Engineer: The target is mitochondrial glutaredoxin-2 from a mollusc, possibly just one domain of it, and the binder is a nanobody.

Target sequence: MRSKLKLVAKKVVIYSKPGCPYCTMAKGIFTKFYLGKGDLDDEDYEVIELTKLPNGSQVQAELAKMTHARTVPRVFINGKCVGGGSETEQLHKTKQLGQMLKSK

Starting nanobody: EVQLVESGGGLVQPGGSLTLSCAASGFTFGDYAMAWYRQAPGKKRELVAGISIFGNTDYMDSVKGRFTISRDNAKNSVYLQMNSLRAEDTAVYYCATTYYYEGLYSNVWGQGTLVTVSS

The predicted pose of the binder on its target:
């Protein structure tokens, strides 16, 4: 059973909520180590704060169907969900995150 | 083609245990989060457990402490260990992922395996 969805996404998209420590950590990894440093340009990086969307709970429900977790953050790189803050941190520590940002 | 095949369902008494397995093929398994969903008669399909590419897990509240999702990337397999089973756990259980190819997302489900918890 499957369906096709079309998603226009920037290289990095983070679905986030204010006050979430893992959301802050995930954003901090990109801003401190990659954004504006030759690895990731501002136009290729987007943070979507779910609480600022009028339909934020519907978006979070759709994210759960796409990513199979109800938690924030949901981090997408090159259109593919890598997980949340813990997965982002592990990709960074193992130097995989920088490689993913160079590829398409 | 992307395929998920569940097995391990059956009839079990309350308080009993059961292990579900899901064999995956047709995609790079280690790149995708995997999940178990369930659907009881007359109810909507619900997310039971999810597991990330690095093994971090998420569970619905009613199964925390009783169910364990795990994955074996070498075998392209995901598992659901179900302990302390209750009548309300009776459902068809589906293995699932969301596959991404060339800008498109595809929700992929197996055919399901029936779990019946009854005296």

Where do they meet?

Analyst: The target's site spans helical residues, including M66, T67, E87, Q90 and L91, a strand from K80 to V82, and loops carrying V8, H68, R70 and G79. Numbering runs sequentially along each chain, with no antibody scheme. All structures and outcomes here are computed, so they are plausible predictions that no measurement has confirmed.

Engineer: Each step makes substitutions in the incumbent, the best nanobody so far, and is compared with it. What does A33P+F54L do?

Analyst: It is predicted to bind better and becomes the incumbent. In CDR2, L54 keeps the phenylalanine's packing against target E87, Q90 and L91, so an aromatic ring seems unnecessary there. In CDR1, P33 grazes target T67 and H68, as alanine does, and also C81. Binder I53 gains packing on target V82, while binder Y32 loses target K80. Either substitution could be responsible.

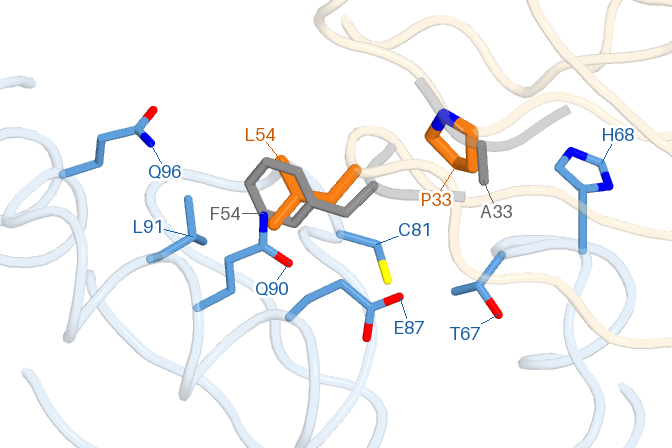
F54L and A33P near target T67, H68, E87 and L91, with old side chains gray, new ones orange and target residues blue. The close-ups each come from a single predicted structure, whose polar contacts are dashed; the text goes by what most predictions agree on, which may be fewer bonds.

Engineer: What about D58E+Y100W+Y105N?

Analyst: Predicted binding is far weaker, with no reliable placement on the target. In the incumbent, D58 forms a salt bridge with target R70, and Y100 rests on target G79 and K80. Binder Y105 packs against target S3, M66 and G79 and hydrogen-bonds to that glycine's backbone. Asparagine probably cannot fill this space, though all three changes are suspects.

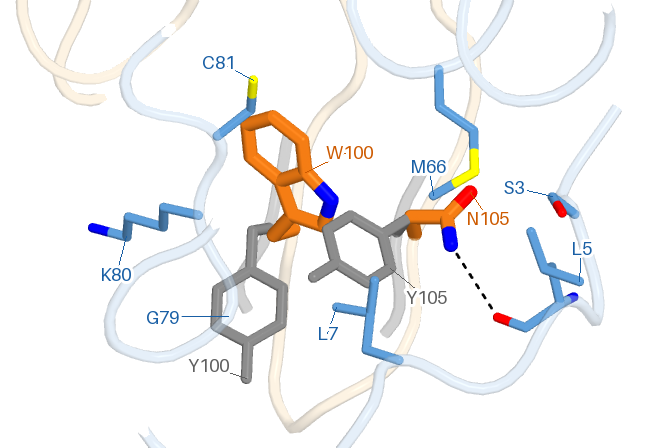
Y105N and Y100W beside target M66, G79 and K80.

Engineer: And T28D+L54I+G55S?

Analyst: This is expected to hurt. Binder positions 28 and 55 make no lasting contact before or after, and I54 meets the same residues as leucine. Binder Y32 regains target K80, but the hydrogen bonds from binder D58 to target R70's backbone and from binder Y59's backbone to that arginine disappear, which may explain the decline.

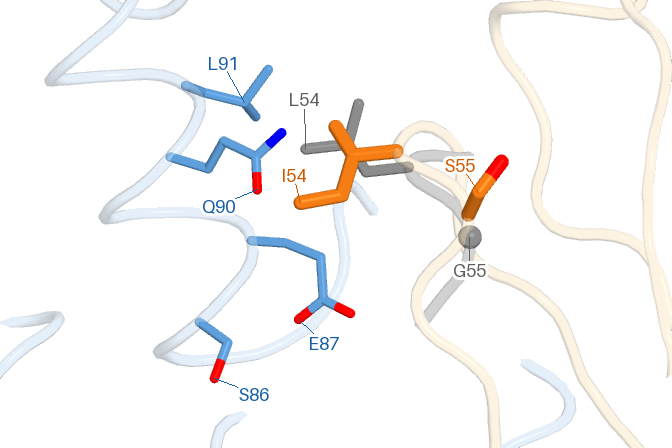
L54I and G55S beside target S86, E87, Q90 and L91.

Engineer: How does L54N+Y59E fare?

Analyst: It is predicted to bind far worse, and no dependable complex emerges. Asparagine puts a polar amide where leucine meets target L91, plausibly a poor match. Binder Y59 bonds to target R70 through its own backbone, so that contact doesn't explain a side-chain preference.

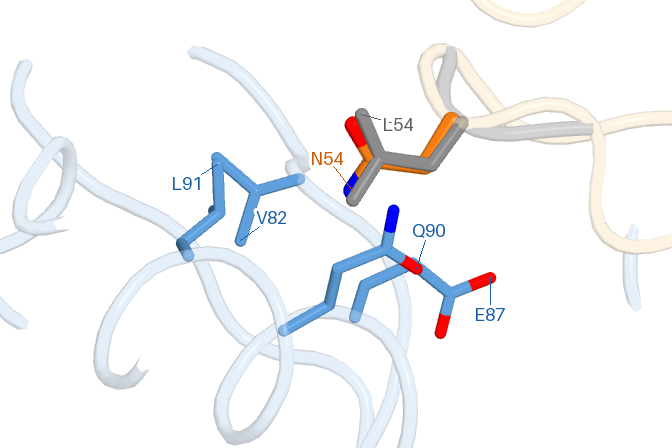
L54N overlaid on the incumbent's pose, near target V82, E87, Q90 and L91.

Engineer: What happens with D58P+T98V+Y105R?

Analyst: It is predicted to diminish binding sharply, leaving the pose uncertain. Proline removes the charge facing target R70. Binder T98 hydrogen-bonds to target H68 and the backbone of target M66, and valine matches its shape but lacks the hydroxyl. Arginine replaces a packed ring with a flexible, charged chain. Any of these could be costly.

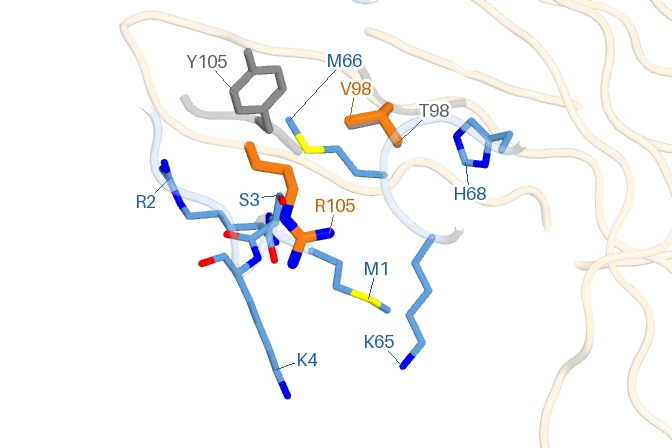
Y105R and T98V overlaid on the incumbent's pose, near target S3, M66 and H68.

Engineer: And P33V+D58T+Y105S?

Analyst: Predicted binding is much weaker, without a trustworthy pose. Binder P33 has only glancing contacts to lose. The likelier costs are that threonine cannot form the salt bridge to target R70 and serine is too short to cover target M66 as tyrosine does.

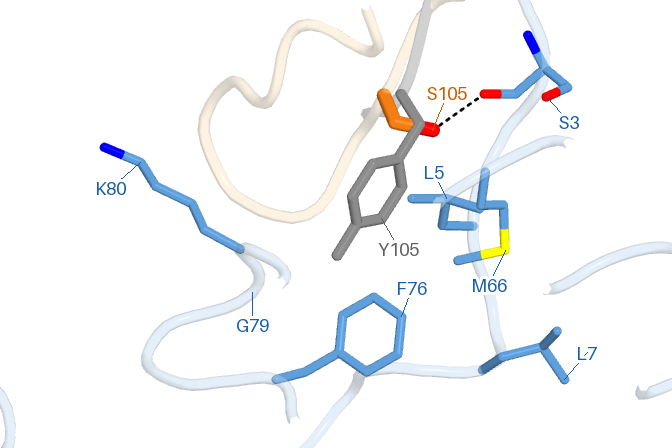
Y105S among target L5, L7, M66 and G79.

Engineer: What does Y59E+Y100N+Y105F give?

Analyst: It is predicted to be very harmful, and the nanobody finds no clear position. Phenylalanine keeps the ring at 105 but lacks the hydroxyl that presumably bonds to target G79, while N100 offers less packing surface. With Y59E also present, the hydroxyl's importance remains an inference.

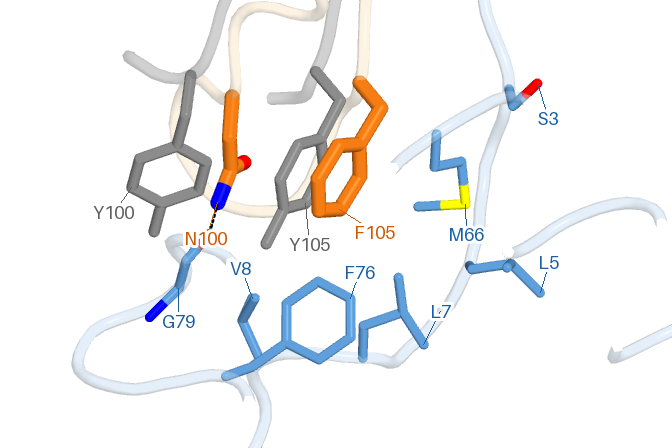
Y105F and Y100N near target L7, V8, M66 and G79.

Engineer: How about N56G+Y105N+N107S?

Analyst: This is expected to hurt badly, with no credible complex to inspect. Glycine removes the binder N56 side chain, which lies against target E87 and hydrogen-bonds to it, and position 105 loses its ring. In this incumbent, N107 only brushes target M1, R2 and K65, so its replacement may matter less.

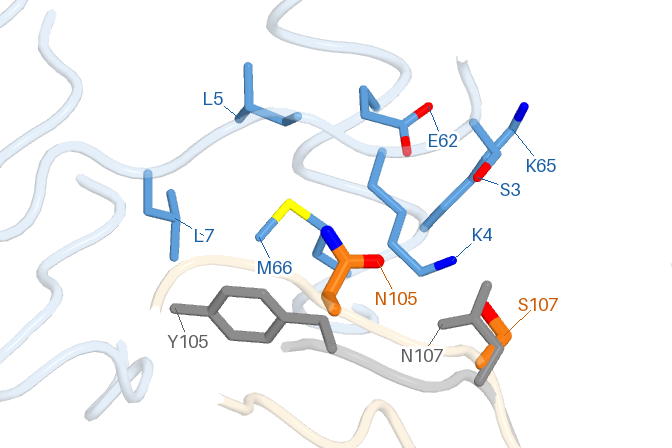
Y105N and N107S near target S3, L7, K65 and M66.

Engineer: And L54V+T97L+Y100W?

Analyst: It is predicted to bind much worse, and its placement is unresolved. Valine shortens the side chain against the target helix bearing L91. Binder T97 hardly reaches target H68, but leucine there, or tryptophan at 100, adds bulk that could distort CDR3.

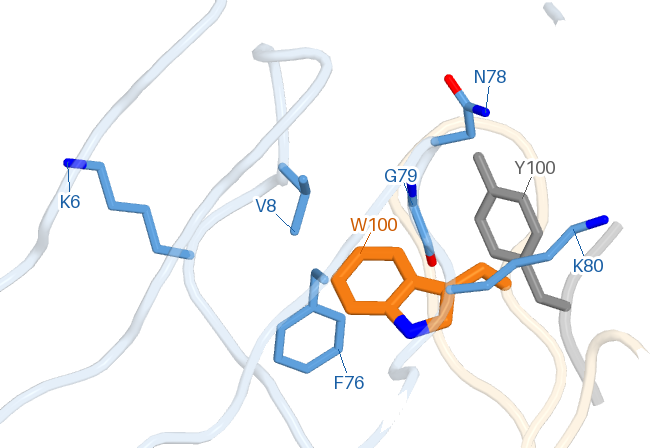
Y100W beside target V8, N78, G79 and K80.

Engineer: What comes of D31E+Y100L+N107D?

Analyst: It is predicted to boost binding, and all three substitutions are carried forward. Binder E31 keeps the salt bridge to target K80. Binder L100 retains target G79 and K80 and adds target V8, a natural partner for leucine. Binder D107 turns a faint contact with target R2 into a salt bridge.

Elsewhere, binder Y32 and P33 settle against target K80 and T67 respectively, while binder T98 loses hydrogen bonds to target M66 and H68. The new charge pair and packing plausibly outweigh that loss, though no substitution is isolated.

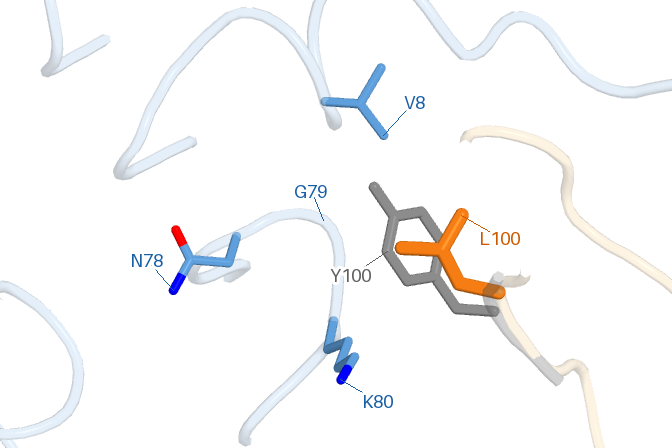
Y100L beside target V8, N78, G79 and K80.

Engineer: What about E31W+S52Y+D58I?

Analyst: Predicted binding is far weaker, with no convincing pose. The acids paired with target K80 and R70 both become hydrophobic. Binder S52, which hydrogen-bonds to target E87, gains a ring that may not fit. Lost charge pairing and crowding are both reasonable explanations.

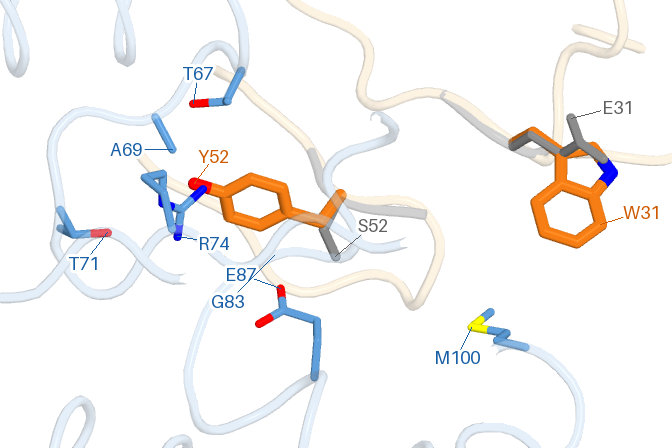
S52Y and E31W overlaid on the incumbent's pose, near target T67, A69, R74 and E87.

Engineer: And L54Y+T97L+D107N?

Analyst: It is predicted to diminish binding greatly, and the arrangement becomes uncertain. Asparagine gives up the charge that pairs with target R2, and tyrosine may crowd target E87, Q90 and L91. T97L appears in another steep decline, but again in company.

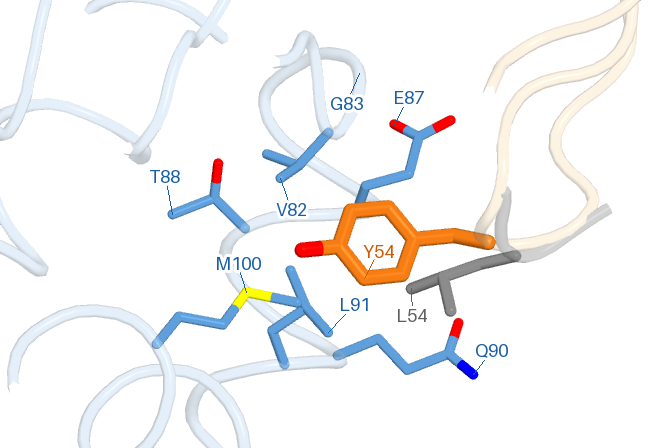
L54Y overlaid on the incumbent's pose, near target V82, E87, Q90 and L91.

Engineer: How does G50S+Y105G do?

Analyst: It is expected to hurt severely, yielding no reliable complex. Glycine strips away the side chain that now lies against target L7, V8 and M66 and bonds to target G79, and it may loosen the loop. Binder G50 only skims target H68, though serine could crowd that spot.

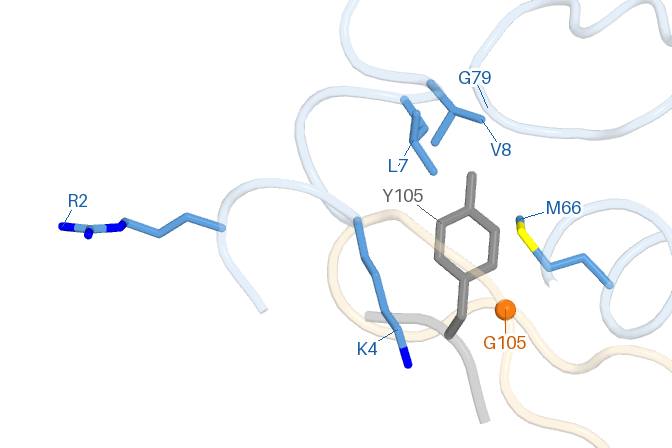
Y105G among target L7, V8, M66 and G79.

Engineer: What does E31D+L54I+L100Y do?

Analyst: It is predicted to bind far worse, although most contacts survive. Binder D31 still pairs with target K80, Y100 keeps leucine's partners, and binder T98 recovers its hydrogen bonds. However, binder I54 loses target L91, binder P33 loses target T67, and binder Y105 loses target V8. Looser packing may contribute, but the contacts don't fully explain so large a drop.

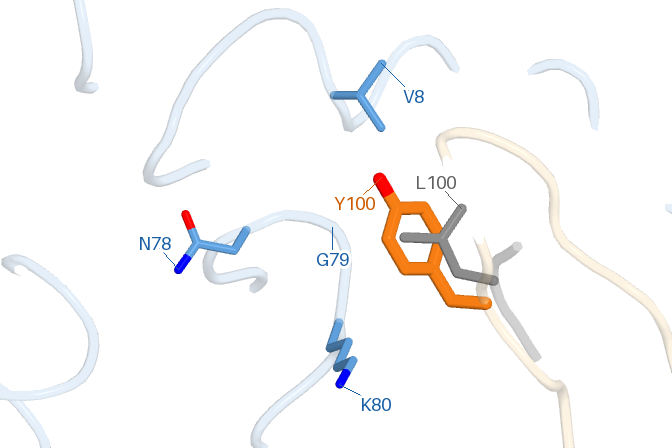
L100Y beside target V8, N78, G79 and K80.

Engineer: And A35H+T97Q+Y105M?

Analyst: This is predicted to be very harmful, with no settled pose. Binder A35 sits against target H68 and binder T97 lies close by, so larger residues may clash there. Methionine keeps position 105 hydrophobic but offers neither a flat ring nor a hydroxyl.

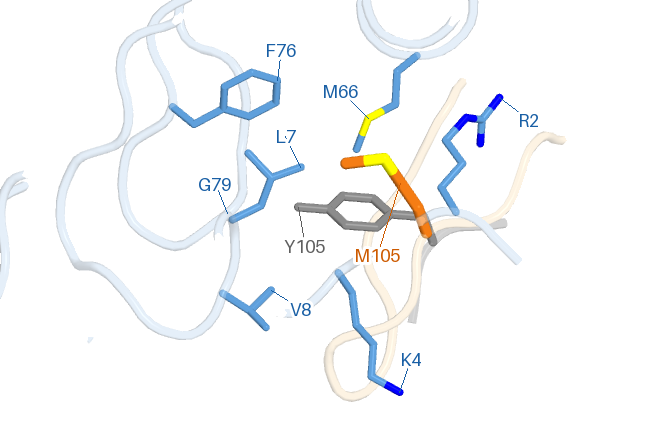
Y105M overlaid on the incumbent's pose, near target L7, V8, M66 and G79.

Engineer: What happens with G55S+L104K+S106Y?

Analyst: Predicted binding is stronger, and this becomes the incumbent. None of these positions holds a persistent target contact just before or after the change. Binder T98 regains a hydrogen bond to target H68, while binder L100 loses its packing on target K80. An indirect effect on loop shape is possible, but the contacts offer no clear explanation.

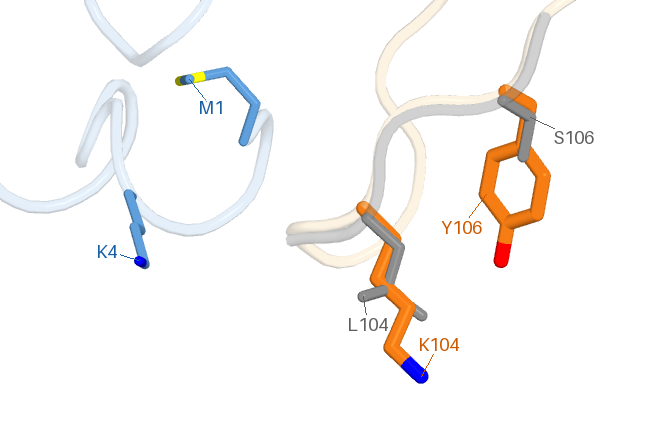
L104K and S106Y with target M1 and K4.

Engineer: How about Y59W+Y105V?

Analyst: It is predicted to bind much worse, with no dependable placement. Tryptophan could in principle keep the backbone bond to target R70. Valine probably cannot span target L7, V8, M66 and G79 as tyrosine does, and its side chain cannot hydrogen-bond, making it the likelier cause.

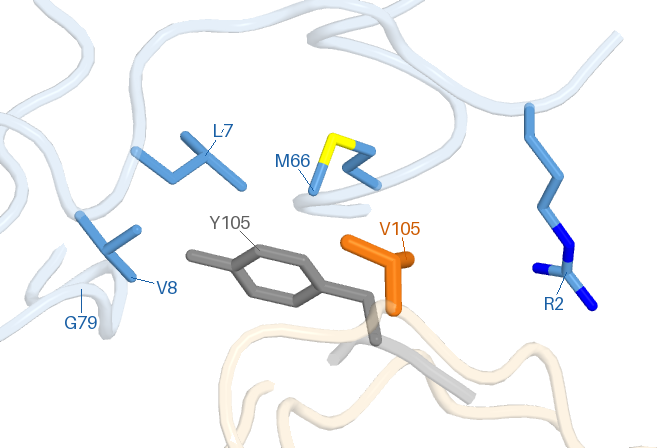
Y105V among target L7, V8, M66 and G79.

Engineer: Which design is best overall?

Analyst: The one carrying D31E+A33P+F54L+G55S+Y100L+L104K+S106Y+N107D, which is predicted to bind far better than the start and has a confidently modelled interface.

Its sequence: EVQLVESGGGLVQPGGSLTLSCAASGFTFGEYPMAWYRQAPGKKRELVAGISILSNTDYMDSVKGRFTISRDNAKNSVYLQMNSLRAEDTAVYYCATTYLYEGKYYDVWGQGTLVTVSS

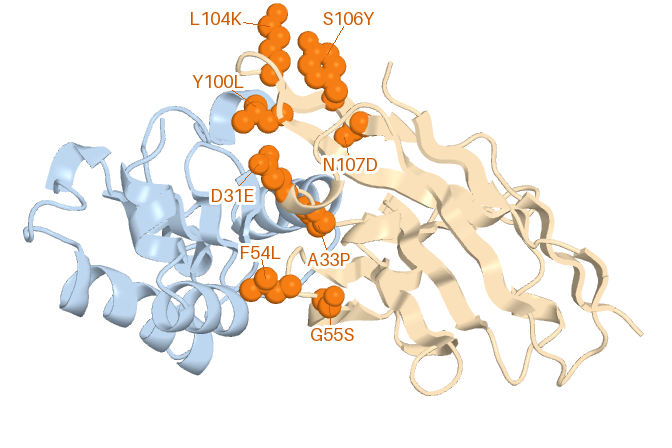
The whole final complex, with the target pale blue, the binder pale orange and side chains that differ from the start as orange spheres.

Engineer: So what does this target want from a binder?

Analyst: The predictions favor acids at binder positions 31, 58 and 107, facing target K80, R70 and R2 respectively. They favor leucine at binder 54 against target E87, Q90 and L91, and at binder 100 against target V8 and G79. At binder 105 they favor tyrosine, which covers target L7, V8 and M66 while bonding to the backbone of target G79. Small polar S52 and N56 on the binder suit target E87, and binder A35, Y37, L47 and T98 surround target H68 with packing and hydrogen bonds.

The predictions disfavor designs that replace binder Y105 or D58, even conservatively, or that remove the acids, add bulk near target H68 or E87, or put tryptophan at binder 100. Designs that exchange binder L54, even for isoleucine, or alter binder Y59 also fare worse. Every step combines substitutions, so each single-position preference remains an inference.